The target is a DUF3006 domain-containing protein from Marinilactibacillus, and the sequence used here may be a single domain of it. Its binding site lies mostly on β-strands, with neighbouring loops and a little helix at the edges. The binder is a 124-residue nanobody (VHH), numbered sequentially along its chain, as is the target. All complexes here are computer models, and the binding outcomes are predicted from them, not measured.

Target sequence: MKVVFESLENNLAKLVPDSKSDEIIVRKEMLPKGCKIGDVLEIEQSDKDAEVSVKILRSETKKRFQANKEKRQRLLKRKH

Starting nanobody: QVQLQESGGGLVQAGDSLRLSCAASGRTSSINLMGWFRQAPGKEREFVAGISIPLGKAHYADFVKGRFTISRDNVKNTVYLQMNSLKPEDTAVYYCAASSILDRINHPEDYAYWGQGTQVTVSS

Structure prediction before any mutation:
Amino acid sequence: MKVVFESLENNLAKLVPDSKSDEIIVRKEMLPKGCKIGDVLEIEQSDKDAEVSVKILRSETKKRFQANKEKRQRLLKRKH
Amino acid sequence: QVQLQESGGGLVQAGDSLRLSCAASGRTSSINLMGWFRQAPGKEREFVAGISIPLGKAHYADFVKGRFTISRDNVKNTVYLQMNSLKPEDTAVYYCAASSILDRINHPEDYAYWGQGTQVTVSS
């Protein structure tokens, strides 16, 4: 499942799925090192032992950042 | 704030089935885990089954051995425990629990919200 790291408060990280139906709260220690607010993450849970893993999707993070920048530039041009 | 209410317990004979329900109310959009625990007299509370709400993954204690199934109604804030092939050893108070944090599914200390429990008694 792909999520966006939205905020970190009191050692709890809020992760927001693309559907935005249900937010996921994990402990800070579950996040990979170097994780930043705004990063796109992949969260998975093993069928067998229910172990949760989180990793940074660096290519997807870059892709979404560039797409948002281009969208914002288009909106600014249309206001003229 | 989440409130949990169990139902469906009772007295049955060995080999029978029961279906437990747990209805959640309050700030239910914050729930990341729901689980069932049980406690027999003189024993510690033990994990039975649990489900991660956002990921939809179920996990079972080894003693379940395919006899119990946890499920969720996506429209209702209700979790069920279908218990088949019941044994006298399954006699306990069954508790529904919930957590707002996606954490260890089988550790009772990680669950913030608890129901009052429902008695299940299995006679031989």
């Amino acid at each position: 499942m792909k999520v966006v790291f939205e905020s970190l408060e009191n050692n709890l990280a809020k992760l927001v799925p693309d559907s935005k139906s249900d937010e996921i709260i994990v402990r800070k220690e579950m996040l990979p090192k170097g994780c930043k607010i705004g990063d796109v993450l992949e969260i998975e849970q093993s069928d067998k032992d229910a172990e949760v893993s989180v990793k940074i999707l660096r290519s997807e993070t870059k892709k979404r950042f560039q797409a948002n920048k281009e969208k914002r530039q288009r909106l600014l041009k249309r206001k003229h | 704030q989440v409130q949990l209410q169990e139902s469906g317990g009772g007295l049955v004979q060995a080999g029978d089935s029961l279906r437990l329900s747990c209805a959640a109310s309050g700030r239910t959009s914050s729930i990341n885990l729901m689980g069932w625990f049980r406690q027999a007299p003189g024993k510690e509370r033990e994990f039975v089954a649990g489900i991660s709400i956002p990921l939809g993954k179920a996990h079972y204690a080894d003693f379940v051995k395919g006899r119990f199934t946890i499920s969720r109604d996506n429209v209702k804030n209700t979790v069920y425990l279908q218990m088949n092939s019941l044994k006298p050893e399954d006699t306990a108070v069954y508790y529904c629990a919930a957590s707002s944090i996606l954490d260890r599914i089988n550790h009772p200390e990680d669950y913030a919200y608890w129901g009052q429990g429902t008695q299940v008694t299995v006679s031989s």

The nanobody meets the target through CDR2 and CDR3, with a contribution from CDR1. Mutations always refer to the nanobody. Each candidate is built on and compared with the working design, the best so far, which is initially the starting sequence.

The first candidate is H59E+L102Y. H59 in CDR2 rests against target D49 and A50, while L102 in CDR3 touches target I24, V26 and V52 and forms a backbone-to-backbone hydrogen bond with target I25. This variant is predicted to bind far worse. It has no reliably modelled position on the target. Glutamate may be repelled by target D49, and tyrosine may be too large for the leucine's hydrophobic niche.

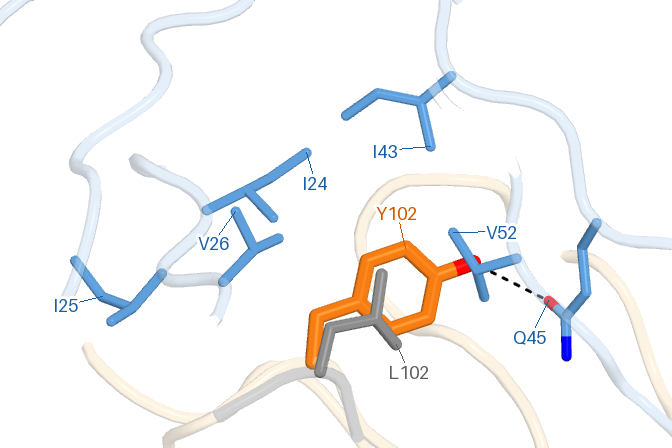
L102Y beside target I24, I25, V26, I43, Q45 and V52, with the old side chain gray, the new one orange and target residues blue. Dashes in these pictures mark polar contacts in a single prediction; some don't hold up in repeat predictions, and the text doesn't count them.

In N32T+L102G, the same leucine changes together with N32 of CDR1, which hydrogen-bonds to the backbone of target I25. The predicted outcome is a greatly destabilized complex. The binding geometry is uncertain, but glycine removes the hydrophobic side chain and probably loosens the backbone that pairs with the target strand. Threonine may add to the cost.

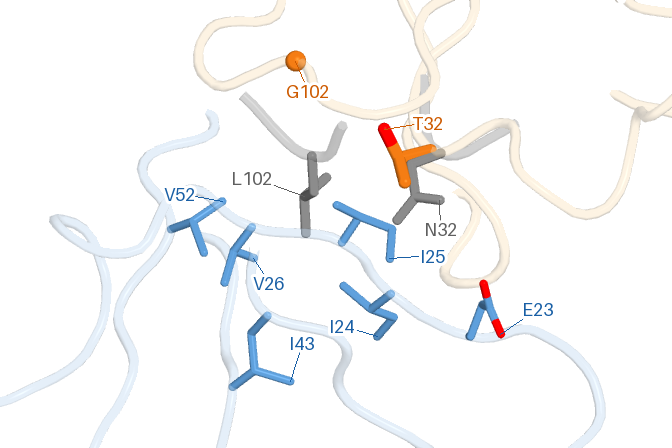
N32T+L102G laid onto the working design's pose, near target E23, I24, I25, V26, I43 and V52.

N32I+I101L replaces that hydrogen-bonding asparagine and CDR3's I101, which lies across target L12, I25, V26 and R27. In the model, this variant seems to bind much less strongly than the working design. I32 touches target I24, but L101 keeps only target L12 and I25. Nanobody L102 reaches target I43, while nanobody S52 loses its hydrogen bond to target Q45. Branching may matter at either position, even between such similar side chains.

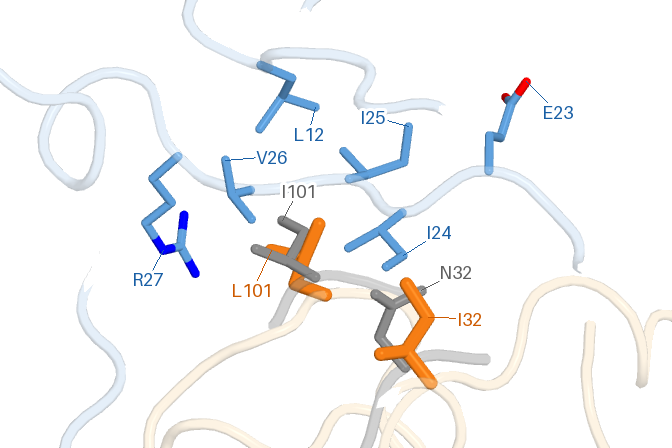
N32I+I101L with target L12, E23, I24, I25, V26 and R27.

P54S+S100Y changes a CDR2 proline that sits against target I24 and a CDR3 serine that grazes target I25. The prediction is a probable impairment. S54 still meets target I24, and Y100 only brushes target L12 and I25. Nanobody H59 trades target D49 for a hydrogen bond to the target S46 backbone, and nanobody S52 lets go of target Q45. CDR2 may shift without proline's rigidity, while the tyrosine adds little.

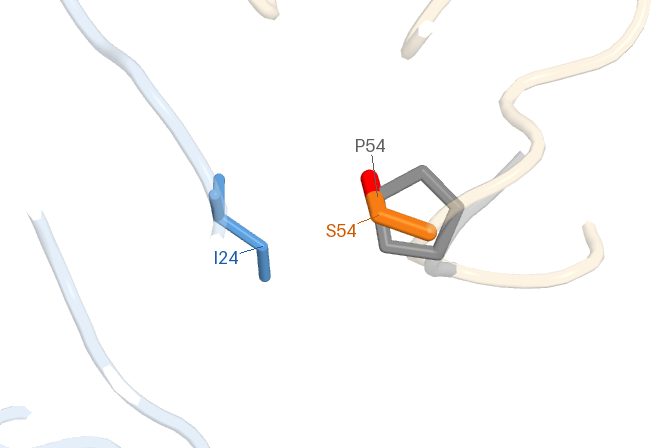
P54S next to target I24.

N32Y+P54S alters the asparagine bonded to the target I25 backbone and the proline against target I24. With this modification, predicted affinity falls steeply. The model gives no dependable arrangement of the pair. A bulky ring at position 32 could crowd the target strand, on top of any cost of losing the proline.

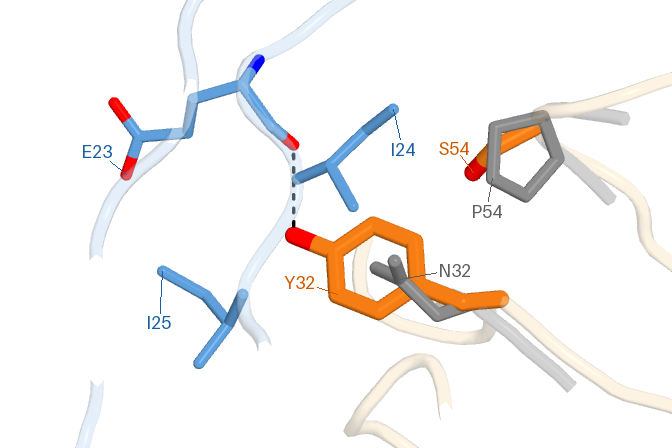
N32Y+P54S near target E23, I24 and I25.

P54T+I101K takes the same proline away from target I24 and replaces the isoleucine spanning target L12 and I25 to R27. The mutant is classed as strongly affinity-reducing in the prediction. T54 keeps the target I24 contact, but K101 retains only target L12. Both K101 and nanobody R104 come close to the positive target R27, which pairs with nanobody D110, and the nanobody S52 hydrogen bond disappears. Charge repulsion and lost hydrophobic contact are likely contributors.

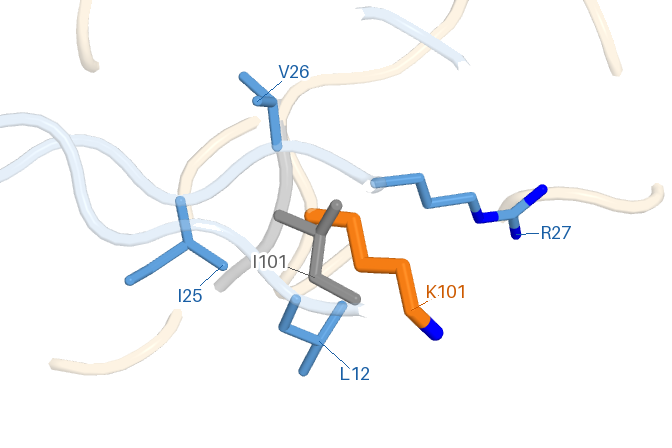
I101K with target L12, I25, V26 and R27.

N32L+H107R changes the asparagine that bonds to the target I25 backbone and a CDR3 histidine with no lasting target contact. For this variant, the interface is predicted to bind better, and it becomes the working design. L32 lies against target I24 and I25, while R107 finds no steady partner. Nanobody H59 leaves target D49 for target Q45 and the S46 backbone, and nanobody K57 slips off target Q45. Hydrophobic cover at position 32 plausibly outweighs the lost hydrogen bond, though the mutations are not tested separately.

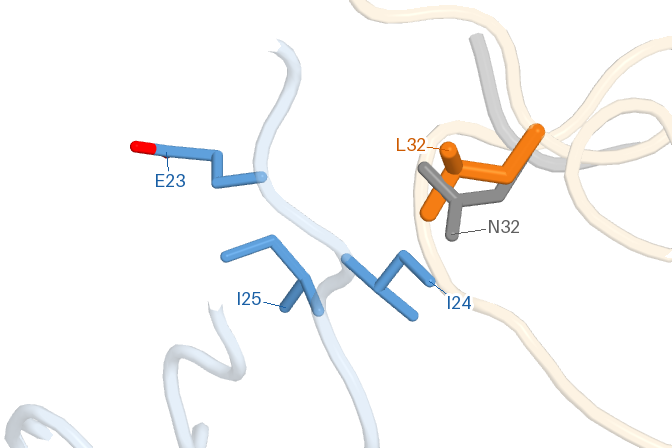
N32L beside target E23, I24 and I25.

L55G+D103S removes a CDR2 leucine nestled against target M1, I43 and Q45, and a CDR3 aspartate salt-bridged to target R27. The complex is predicted to be severely destabilized. No trustworthy binding geometry emerges. Giving up a hydrophobic anchor and a charge pair together probably leaves too little to hold the loops in place.

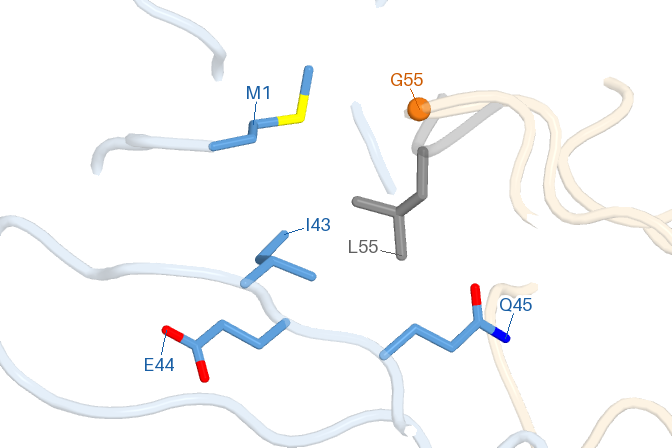
L55G near target M1, I43, E44 and Q45.

L32N+D103E reverts the leucine on target I24 and I25 and lengthens the aspartate paired with target R27. This variant seems, by prediction, to bind less strongly than the working design. N32 regains its backbone hydrogen bond, and E103 keeps the salt bridge. CDR2 contacts rearrange, and nanobody L102 loses target V26. Since the charge pair survives, losing L32 is the likelier cause.

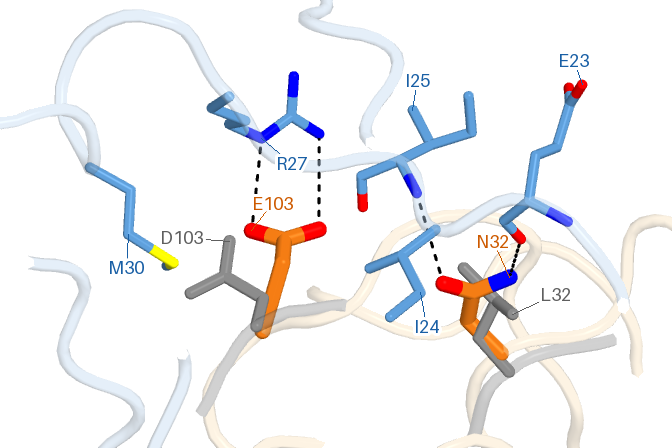
L32N+D103E with target E23, I24, I25, R27 and M30.

R104A+I105P changes neighbouring CDR3 residues that only skim the target, R104 at target A50 and I105 at target Q45 and A50. The model indicates a probable improvement, and both mutations are carried forward. A104 settles against target A50 and E51, P105 sits on target A50, and nanobody R107 now forms a salt bridge with target E51. Nanobody L102 loses target V26, and nanobody D103 gives up its bridge to target R27. A smaller side chain and a stiffer backbone may seat this part of the loop more closely.

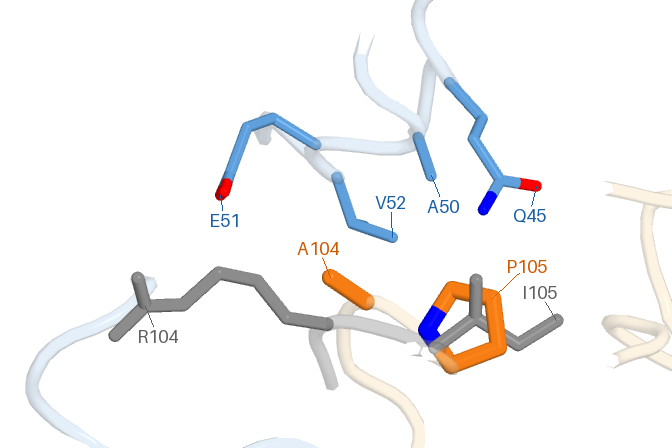
R104A+I105P with target Q45, A50, E51 and V52.

S100D+D103E modifies the serine that grazes target I25 and the aspartate that now rests on target M30. Predicted affinity holds steady, and the working design stays as it is. D100 remains peripheral, E103 reaches target R27 for a salt bridge, and nanobody L102 touches target V52. An exposed charge pair may gain little once the cost of displacing water is paid.

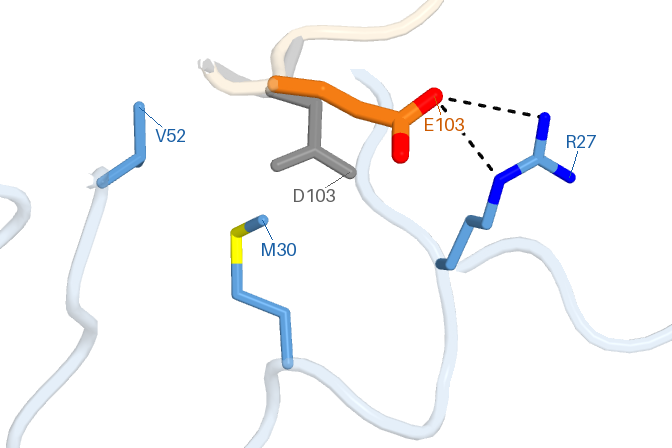
D103E near target R27, M30 and V52.

A58T+D110N changes a CDR2 alanine with no steady target contact and a CDR3 aspartate at the fringe of target R27. The prediction classes this mutant as affinity-enhancing, and it takes over as the working design. Neither new residue touches the target consistently, so the contacts do not explain the gain.

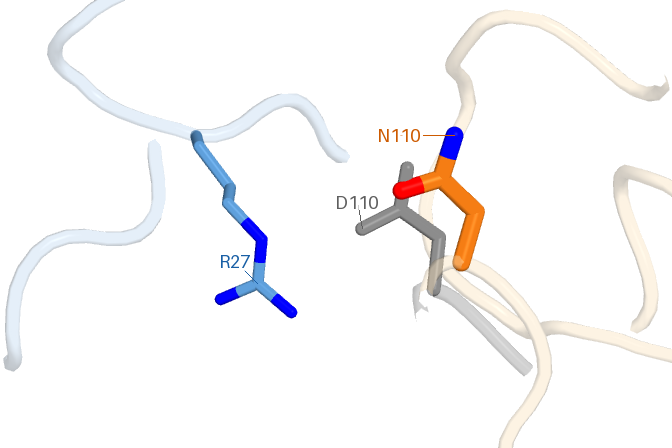
D110N and target R27.

S52P+L102R replaces the CDR2 serine hydrogen-bonded to target Q45 and the leucine that touches target I24 and pairs with the target I25 backbone. The variant's interface is expected to bind far worse. Its placement cannot be modelled with confidence. Arginine would bring charge into a hydrophobic patch, and proline may distort CDR2.

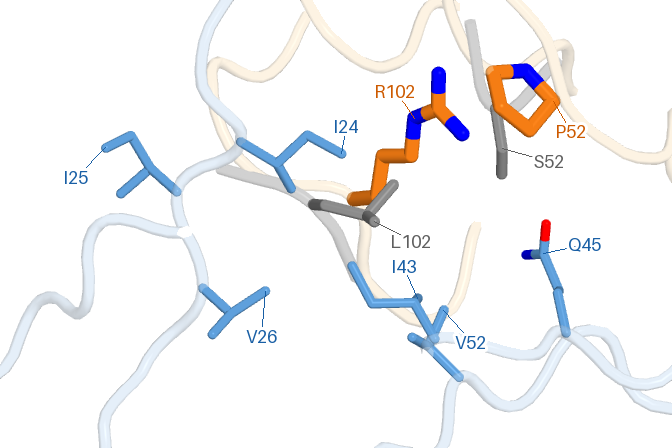
S52P+L102R laid onto the working design's pose, with target I24, I25, V26, I43, Q45 and V52.

L32N+S52R changes the leucine covering target I24 and I25 and the serine bonded to target Q45. The computed outcome is a much less stable complex. N32 bonds to the backbone of target E23 and I25, while R52 bonds to target Q45 and the A50 backbone and touches target V52. Nanobody L102 regains target V26 and nanobody D103 moves from target M30 to R27, but nanobody I101 loses target I25 and V26. The new polar contacts apparently do not repay the disturbed hydrophobic ones.

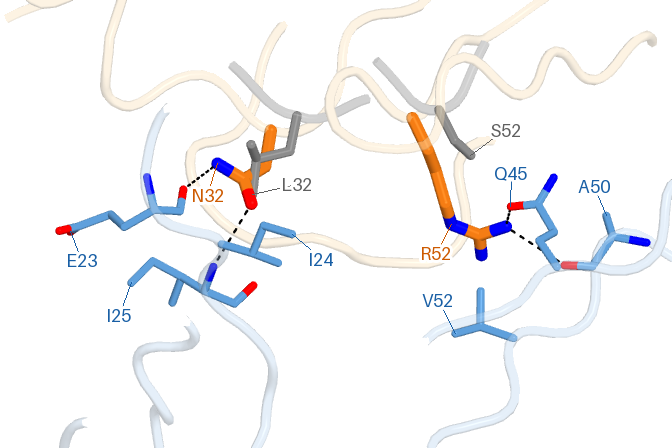
L32N+S52R with target E23, I24, I25, Q45, A50 and V52.

L32I+S52D again changes the residues facing target I24, I25 and Q45. This variant seems to bind far less strongly in the model than the working design. I32 and D52 make only glancing contact with those residues, and nanobody I101 loses target L12. Isoleucine may fit less well than leucine, and aspartate may be unwelcome near the target's acidic loop.

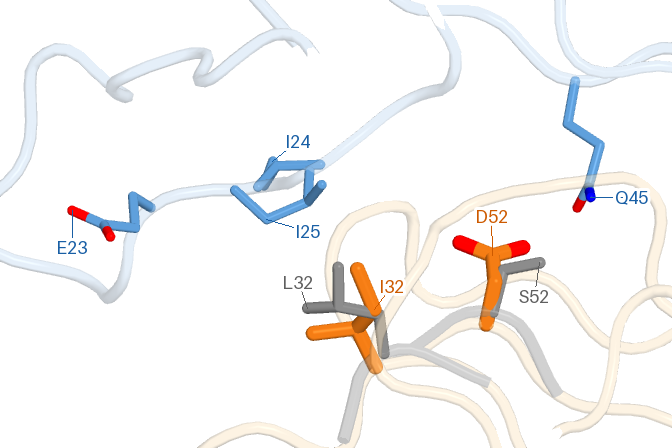
L32I+S52D beside target E23, I24, I25 and Q45.

D103E+P108R lengthens the aspartate on target M30 and replaces a CDR3 proline that makes no steady contact. It is predicted to be a probable wash, so neither mutation is kept. E103 again bridges to target R27 and nanobody L102 meets target V52, while R108 finds no lasting partner. Restoring this salt bridge once more appears to bring no net benefit.

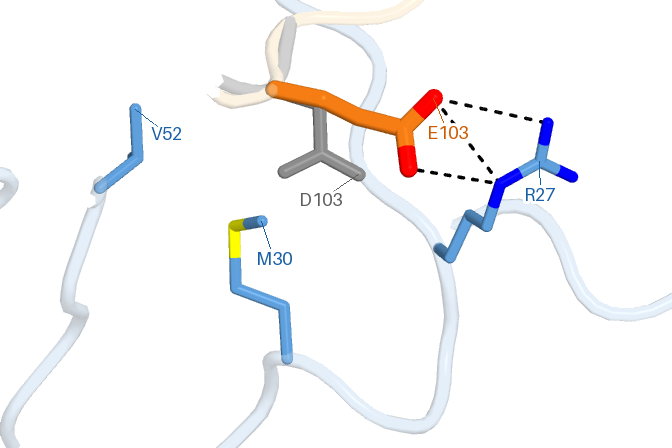
D103E with target R27, M30 and V52.

S52A+R107K alters the serine bonded to target Q45 and the arginine paired with target E51. The modelled affinity stays about level, and the working design is retained. A52 only brushes target Q45, K107 preserves the salt bridge, and nanobody L102 touches target I43. This suggests that small size matters more than the hydrogen bond at position 52, and that either basic residue serves at 107.

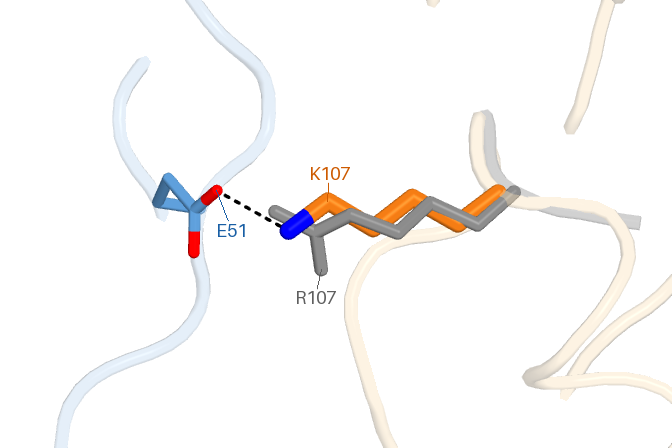
R107K and target E51.

S52Y+L55Q changes the serine at target Q45 and the leucine against target M1, I43 and Q45. Its predicted classification is strongly affinity-reducing. Y52 lies on target Q45 and V52, but Q55 keeps only target M1. The ring may crowd CDR2, and polar glutamine is probably a poor substitute for leucine beside target I43.

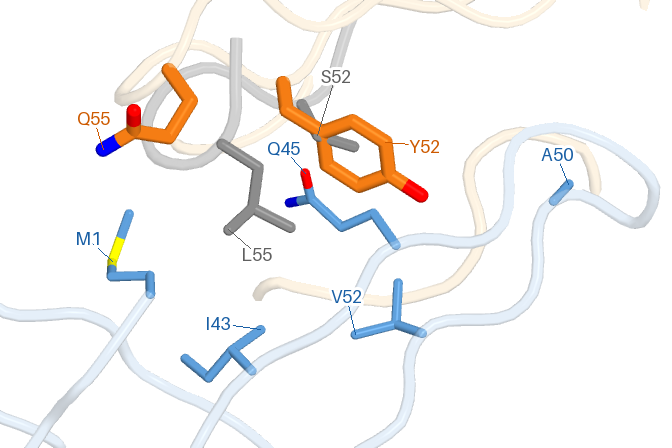
S52Y+L55Q with target M1, I43, Q45, A50 and V52.

The best design overall carries N32L+A58T+R104A+I105P+H107R+D110N. It is predicted to bind far better than the starting nanobody, with a confidently modelled interface.

Final nanobody: QVQLQESGGGLVQAGDSLRLSCAASGRTSSILLMGWFRQAPGKEREFVAGISIPLGKTHYADFVKGRFTISRDNVKNTVYLQMNSLKPEDTAVYYCAASSILDAPNRPENYAYWGQGTQVTVSS

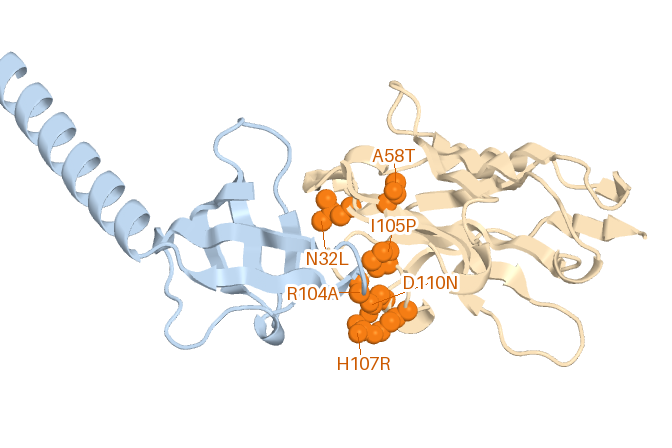
The whole final complex, with the target pale blue, the nanobody pale orange and side chains that differ from the start shown as orange spheres.

The predictions favor hydrophobic cover of the target's strands, although mutations always come in pairs here and individual roles are inferred. Nanobody L32, P54 and L102 gather around target I24, and L102 also pairs with the target I25 backbone. Nanobody I101 spans target L12 and I25 to R27, and nanobody L55 covers target M1, I43 and Q45. Every candidate that replaces one of these residues fares worse, even with a leucine–isoleucine swap.

Around that core, the models favor a small, uncharged side chain at nanobody position 52, compact residues at 104 and 105 against target A50, and a positive charge at 107 facing target E51. Nanobody K57 pairs with target D47, and nanobody H59 rests on target D47 and A50. Position 103 accepts either acidic residue, with or without a salt bridge to target R27. The changes to avoid are charge or glycine in the hydrophobic core, bulky side chains at nanobody positions 32, 52 and 102, and extra polar contacts that come at the expense of hydrophobic fit.